User: The target is a hydrolase: MHVRKLTTRIAVSAAGAAVATVTAVSATSATAAPAPADSQSARTAATAPAQQQAERGSSTRDDVSTREDVDYETWKRDVSAVTDEARPYLEERISQGAGEKMAIVLDIDNTSLETHFHPIWELPTPPVQQTLDLARYADSRGVDVFFVTARPGIIHSLTKDNLEKAGFPIDGLYLRDLPDIFDEVSKYKTAKRAEIESKGYKIIANIGNTPTDMVGGHAEKTFKLPDYDGALS

The starting minibinder is: QSPLSEEEEIRVLNEFFNILMNGGGIKKLKEDDEDFDESINDEEAVYIQLLRNYLRKRGASPEFIDEAVDVFKELAHR

Here is the predicted structure of the unmutated complex.
Amino acid sequence: MHVRKLTTRIAVSAAGAAVATVTAVSATSATAAPAPADSQSARTAATAPAQQQAERGSSTRDDVSTREDVDYETWKRDVSAVTDEARPYLEERISQGAGEKMAIVLDIDNTSLETHFHPIWELPTPPVQQTLDLARYADSRGVDVFFVTARPGIIHSLTKDNLEKAGFPIDGLYLRDLPDIFDEVSKYKTAKRAEIESKGYKIIANIGNTPTDMVGGHAEKTFKLPDYDGALS
Amino acid sequence: QSPLSEEEEIRVLNEFFNILMNGGGIKKLKEDDEDFDESINDEEAVYIQLLRNYLRKRGASPEFIDEAVDVFKELAHR
Repeated sequence: MHVRKLTTRIAVSAAGAAVATVTAVSATSATAAPAPADSQSARTAATAPAQQQAERGSSTRDDVSTREDVDYETWKRDVSAVTDEARPYLEERISQGAGEKMAIVLDIDNTSLETHFHPIWELPTPPVQQTLDLARYADSRGVDVFFVTARPGIIHSLTKDNLEKAGFPIDGLYLRDLPDIFDEVSKYKTAKRAEIESKGYKIIANIGNTPTDMVGGHAEKTFKLPDYDGALS
Repeated sequence: QSPLSEEEEIRVLNEFFNILMNGGGIKKLKEDDEDFDESINDEEAVYIQLLRNYLRKRGASPEFIDEAVDVFKELAHR
């Protein structure tokens, strides 16, 4: 094939992302034989054996790079500025909530998962660590964790699997099905928070990165993560 | 209307997926799609239609568009 199939390229990108997330050298022979590249002489395979590709780092992000106005380290610090305010609020609010059925509501893309910084096919998408820490804390205190996302419902299983692999507690996951996918995002998200409340929850915090997460009420407090005027979209 | 290079085709595909993931642009994507067939009510078919029209309008080859649809289906069924 003159050009490798996209499905093959996506498998290679996923392998590259997995290498990038490995923190310890795995001396297990788990990297035993990578499946042999087939006999296709597709030269566009920057799928060179993971052992060299990871060290070169040369083409994985450059080939699929986004228009990056946003510095990743700056973004992480700006996220921390918000989550550092959210944590003591949660501690205090939860301590005062004995007997209440409490929940937090989280957005997914660029709130719970670092979606802007990875093409969709680099799976699993890494978590936003600061948000993961908040969710784990809330869960440890008996607060339910809901995800309300503009993601289309057709990728429900992919989304749930990613959140689980990232380590999120999941007490509910709402993606946007037809016909909602063509409605205003803010209307959809407001309606789902109201639906969660109708189940008897107090939504003590709503955390998201876009203006559509910030409107419509149905939360005691809303925390806005950076979106740099839509640059993360 | 210059045809896209392979690198540009991949960038345009990633742009579509970002619109899909963030959700905020899907309404506009439909509104801007003059070829959108309102009679299609199957969710997967709706997204495939939007994907095909998005890539075609931006000069992606028919062969790339077919491959992109295969990718979308794999992601949706994962």

Reply: Every structure and every effect on binding discussed here is a computed prediction, not a measurement.

User: What does E43M do in the binder's third helix?

Reply: It is predicted to diminish binding sharply. E43 lies against the target's I154 and L178, near the like-charged D177. Methionine removes that possible repulsion, yet no reliable complex emerges, so the glutamate may contribute more than it costs. The starting sequence remains the parent.

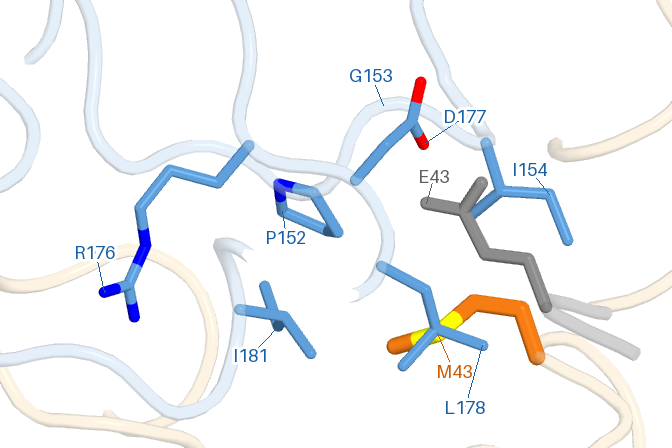
E43M near target I154, D177 and L178, with the old side chain gray, the new one orange and target residues blue. Dashes in these pictures mark polar contacts in a single prediction; the text goes by what most predictions agree on, which may be fewer bonds.

User: What about L20M with E67L?

Reply: Predicted affinity increases, and this design becomes the parent sequence. In the first helix, M20 keeps leucine's contact with target P152. In the fourth, position 67 moves from the target's L6 to its K5 and R9, whose long stems can accommodate leucine. Neither substitution can be credited separately.

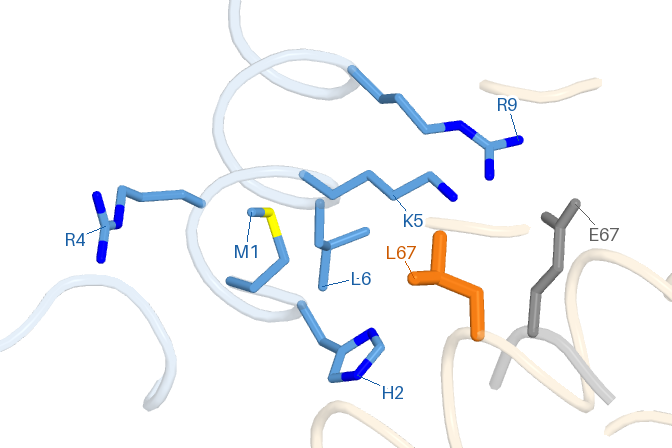
E67L beside target K5, L6 and R9.

User: And M20F?

Reply: Predicted affinity decreases steeply. The ring reaches beyond target P152 to I154 and I155, but the binder's L13 and F17 lose target W121. A rigid aromatic may disturb how the first helix sits, so M20 stays.

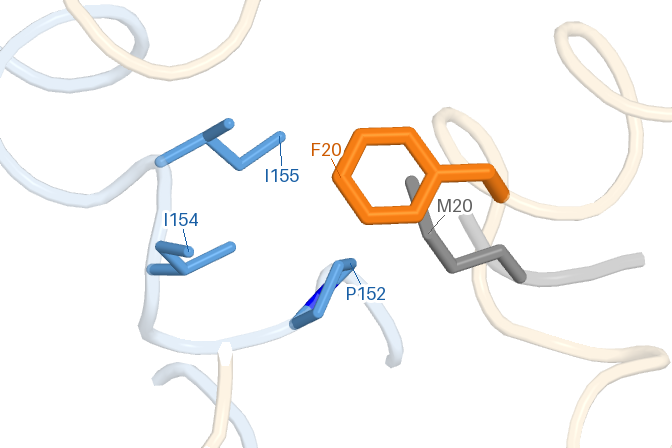
M20F with target P152, I154 and I155.

User: How does G23P with L75A fare?

Reply: The pair is predicted to diminish binding greatly, leaving no dependable placement, and is dropped. In the parent, the backbone of loop residue G23 hydrogen-bonds to target R176, while L75 touches target V3, I120 and L158. Proline restricts the backbone and alanine removes hydrophobic bulk; either could be responsible.

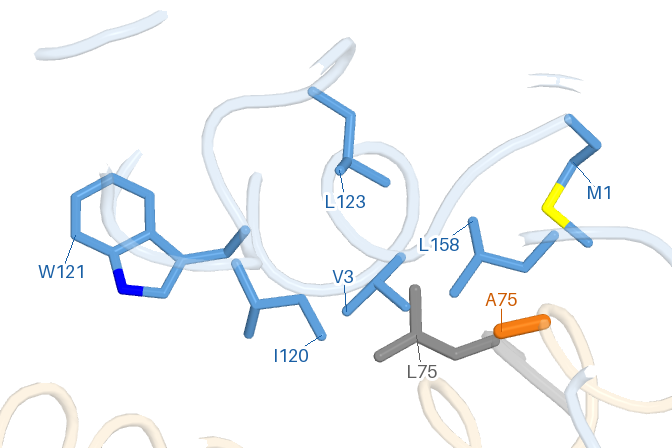
L75A amid target V3, I120 and L158.

User: What happens with L67A?

Reply: Predicted affinity is essentially unchanged. Alanine gives up target K5 and R9 and only grazes V3 and T7, suggesting that leucine's contacts here are dispensable. The parent keeps L67.

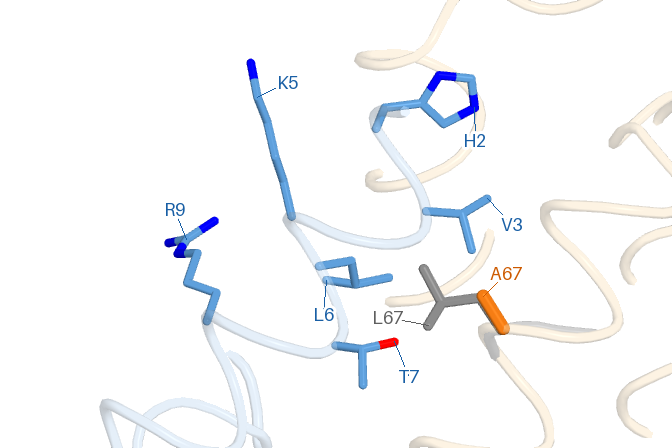
L67A near target V3, K5, T7 and R9.

User: And D70L, in the same helix?

Reply: Predicted binding holds about level. D70 touches target H2, whereas leucine finds no lasting partner and the binder adopts a different pose. The contacts do not explain why this costs so little. D70 stays.

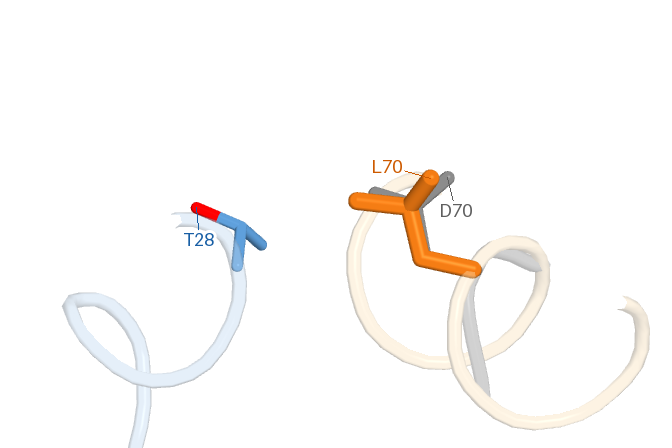
D70L with target T28, the old binder overlaid on the new pose.

User: What about M21Y with F64I?

Reply: There is a large decrease in predicted affinity, so neither is kept. M21 nestles among target D109, I120, R151 and I155; tyrosine retains only R151 and I155. Position 64 trades glancing contact with target L6 and R9 for H2 and V3, and the pose shifts. The ring at 21 may fit poorly, though its effect is not isolated.

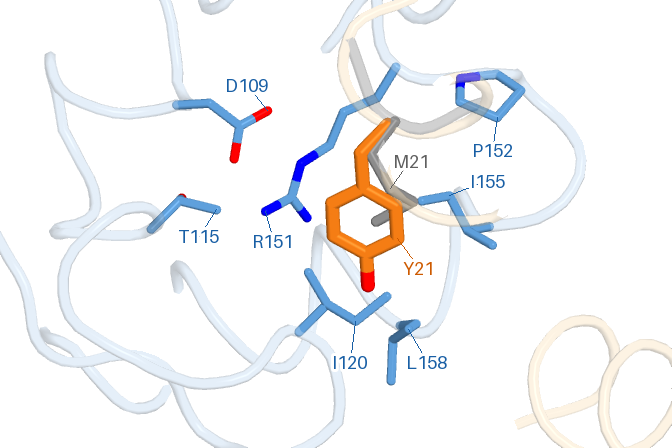
M21Y near target D109, I120, R151 and I155, the old binder overlaid on the new pose.

User: What do the binder substitutions I10L, R11H and K27Y do together?

Reply: They are predicted to diminish binding. Binder position 10 exchanges the target's I10 for its L6 and W121, H11 loses target S65, and Y27 hydrogen-bonds to the backbone of target F182. As the pose shifts, binder F17 leaves W121 and binder E6 loses its salt bridge to target R9. Those losses may outweigh the gains, and the parent stands.

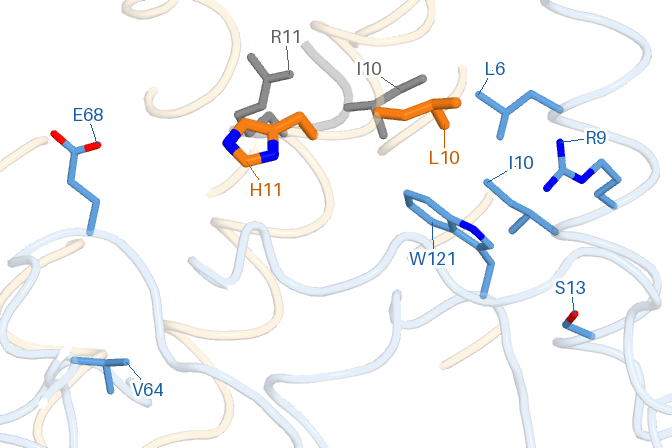
I10L and R11H near target L6, I10 and W121.

User: How about K30E with E43Y?

Reply: Predicted affinity decreases drastically, with no trustworthy complex, and both are discarded. In the parent, second-helix K30 rests against target F182, and E43 hydrogen-bonds to the backbone of target G153. Tyrosine probably cannot reproduce that bond, although the charge reversal at 30 may also hurt.

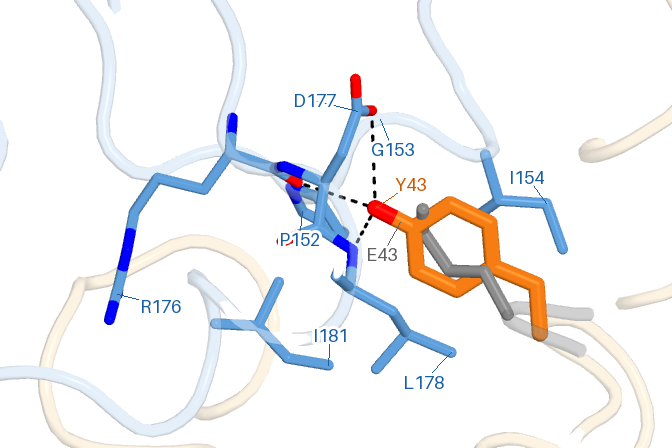
E43Y beside target G153, I154, D177 and L178.

User: What does E74D do?

Reply: This substitution is predicted to boost binding and enters the parent sequence. E74, in the fourth helix, hydrogen-bonds to the backbone of target M1, H2 and V3. The shorter aspartate engages only H2, while binder M21 gains target T115. The binder may settle better overall, but the local contacts do not explain the gain.

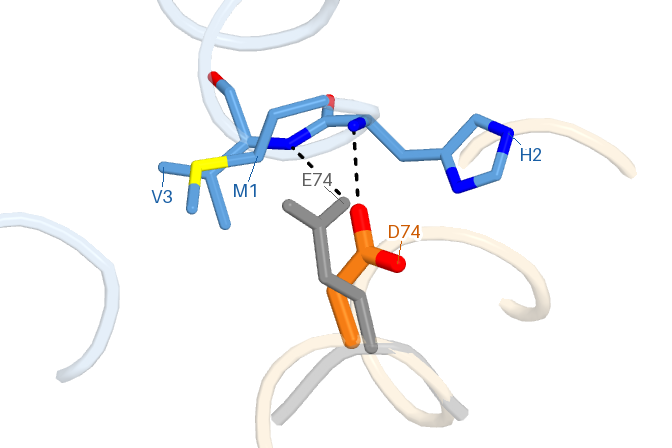
E74D with target M1, H2 and V3.

User: And M21W with K30L?

Reply: Predicted affinity decreases severely, so the parent is unchanged. M21 touches target T115, I120 and R151, sharing a backbone hydrogen bond with R151, and K30 meets target F182. The variant has no convincing binding mode. Tryptophan may be too bulky here, but K30L could share the blame.

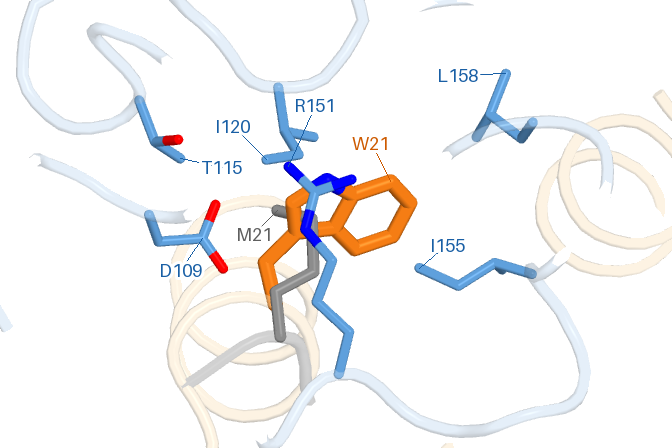
M21W among target T115, I120 and R151.

User: What about M21L alone?

Reply: It makes no appreciable difference to predicted affinity. Leucine holds target I120 and R151 while losing T115 and the backbone bond, so an aliphatic side chain of similar size seems sufficient. The parent keeps M21.

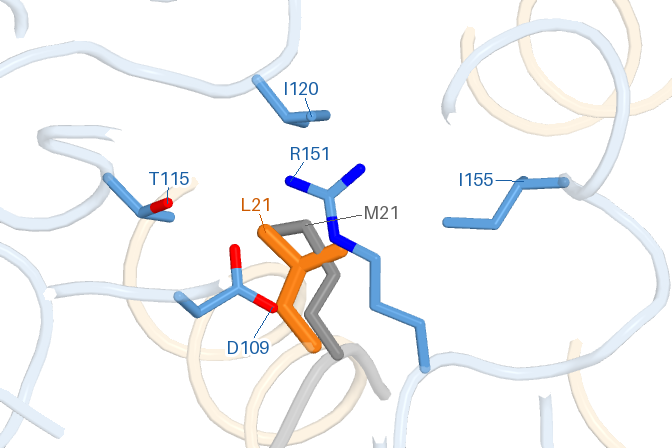
M21L near target T115, I120 and R151.

User: How does N22S with L75M fare?

Reply: This design is predicted to diminish binding substantially and is set aside. N22, in the first helix, sits against target S233; the smaller serine merely brushes A150, V185 and S233. M75 keeps target L158 but loses I120. Looser packing at either site could account for the drop.

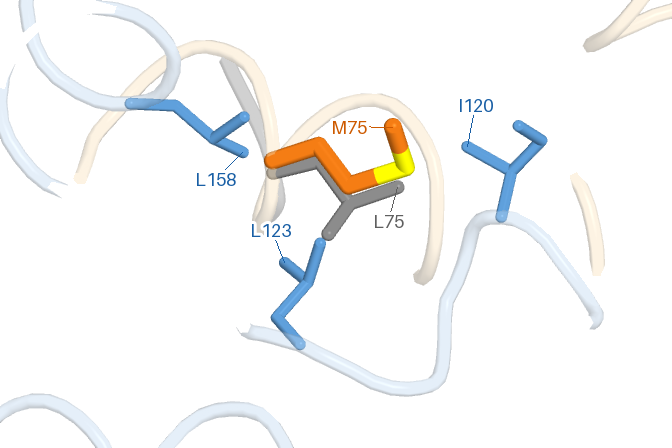
L75M with target I120, L123 and L158, the old binder overlaid on the new pose.

User: And L13F with N18R, both in the first helix?

Reply: A large decrease in affinity is predicted, and neither carries forward. Position 13 leaves the target's L6 and W121 for its I10, while 18 swaps faint contacts with target T115 and S233 for equally faint ones with H118 and P119. The pose shifts and binder F17 also loses W121, suggesting that the larger side chains unseat the helix.

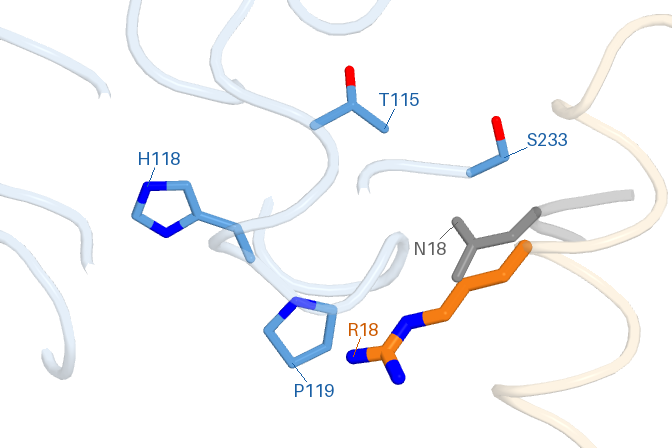
N18R near target T115, H118, P119 and S233.

User: What happens with M21L, I26L and F36Y?

Reply: Predicted affinity increases, making this the parent sequence. L21 again holds target I120 and R151. In the second helix, L26 adds target I181 to isoleucine's contact with F182, and binder L50 gains F182 too. Loop position 36 only skims F182, before and after. Since M21L alone is neutral, fuller hydrophobic coverage of I181 and F182 is a plausible cause, though I26L and F36Y are not separated.

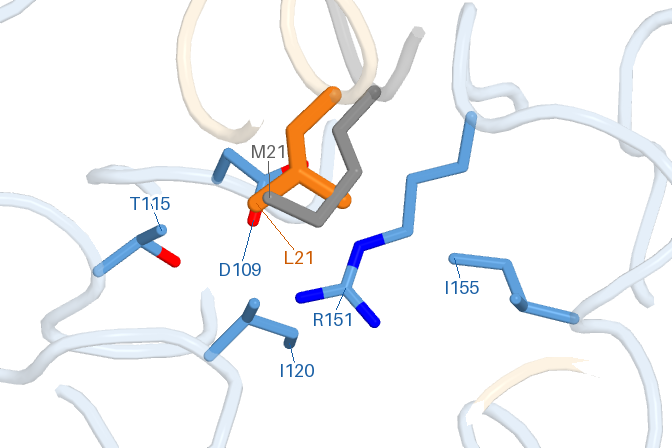
M21L beside target I120 and R151.

User: What about F17I, N22L and K30R?

Reply: Together they are predicted to diminish binding heavily, so the parent stands. I17 keeps target W121 but loses the phenylalanine's contact with I120. L22 sits more firmly against target S233, and R30 retains target F182. Elsewhere, binder I10 loses W121 and binder E43 loses its bond to target G153. Removing the ring at 17 may loosen the fit, but it is not tested alone.

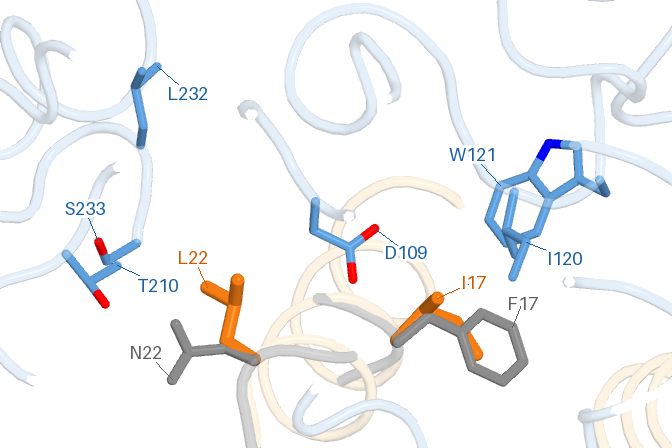
N22L and F17I with target I120, W121 and S233.

User: And E43T with D74K?

Reply: Predicted affinity decreases, and both are dropped. E43 hydrogen-bonds to the backbone of target G153 and L178, whereas the shorter threonine only touches I154. Position 74 has no persistent partner as either aspartate or lysine, and binder R78 ends up near the like-charged target K165. The lost hydrogen bonds are a likely contributor.

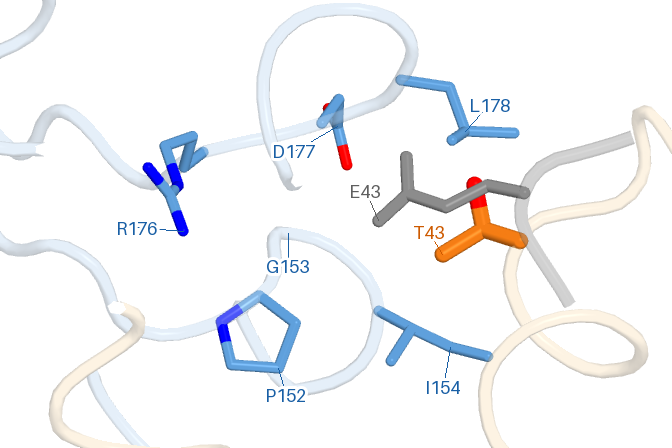
E43T near target G153, I154 and L178.

User: Which design is best overall?

Reply: The one carrying L20M, M21L, I26L, F36Y, E67L and E74D. Its predicted affinity is far above the starting design's, with a confidently modelled interface.

Its sequence is: QSPLSEEEEIRVLNEFFNIMLNGGGLKKLKEDDEDYDESINDEEAVYIQLLRNYLRKRGASPEFIDLAVDVFKDLAHR

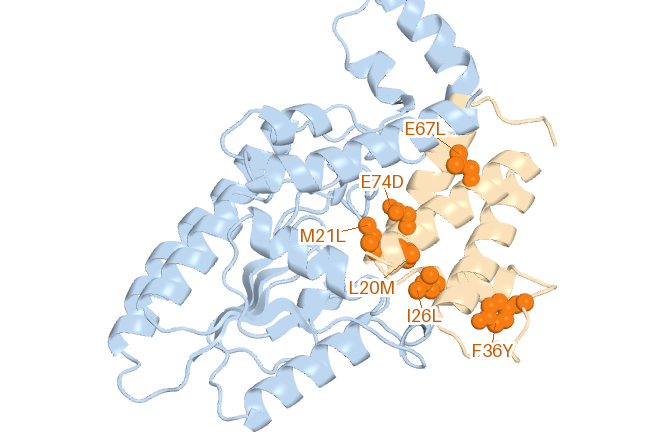
The final complex, with the target pale blue, the binder pale orange and side chains that differ from the start as orange spheres.

User: What does this target want from a binder?

Reply: The predictions favor hydrophobic coverage of several patches, anchored by hydrogen bonds. Binder I10, L13, N14 and F17 gather around target W121, and several large losses coincide with weakened contact there. Position 20 suits methionine against target P152, and 21 suits methionine or leucine against target I120 and R151. Binder L26, V46, L50 and the stem of K30 cover target F182. Binder Y47, F72 and A76 meet target I154, while L75 bridges target I120 and L158.

The favored polar anchors are G23, bonded to target R176, and E43, bonded to the target backbone at G153 and L178. Every design replacing E43 fares worse, despite its proximity to target D177. Aspartate is preferred to glutamate at 74, while 67 and 70 appear more tolerant.

The predictions argue against phenylalanine at 20 and against replacing E43. Less certainly, because these come from combined substitutions, they disfavor aromatics at 13 or 21, proline at 23, and giving up F17 or L75.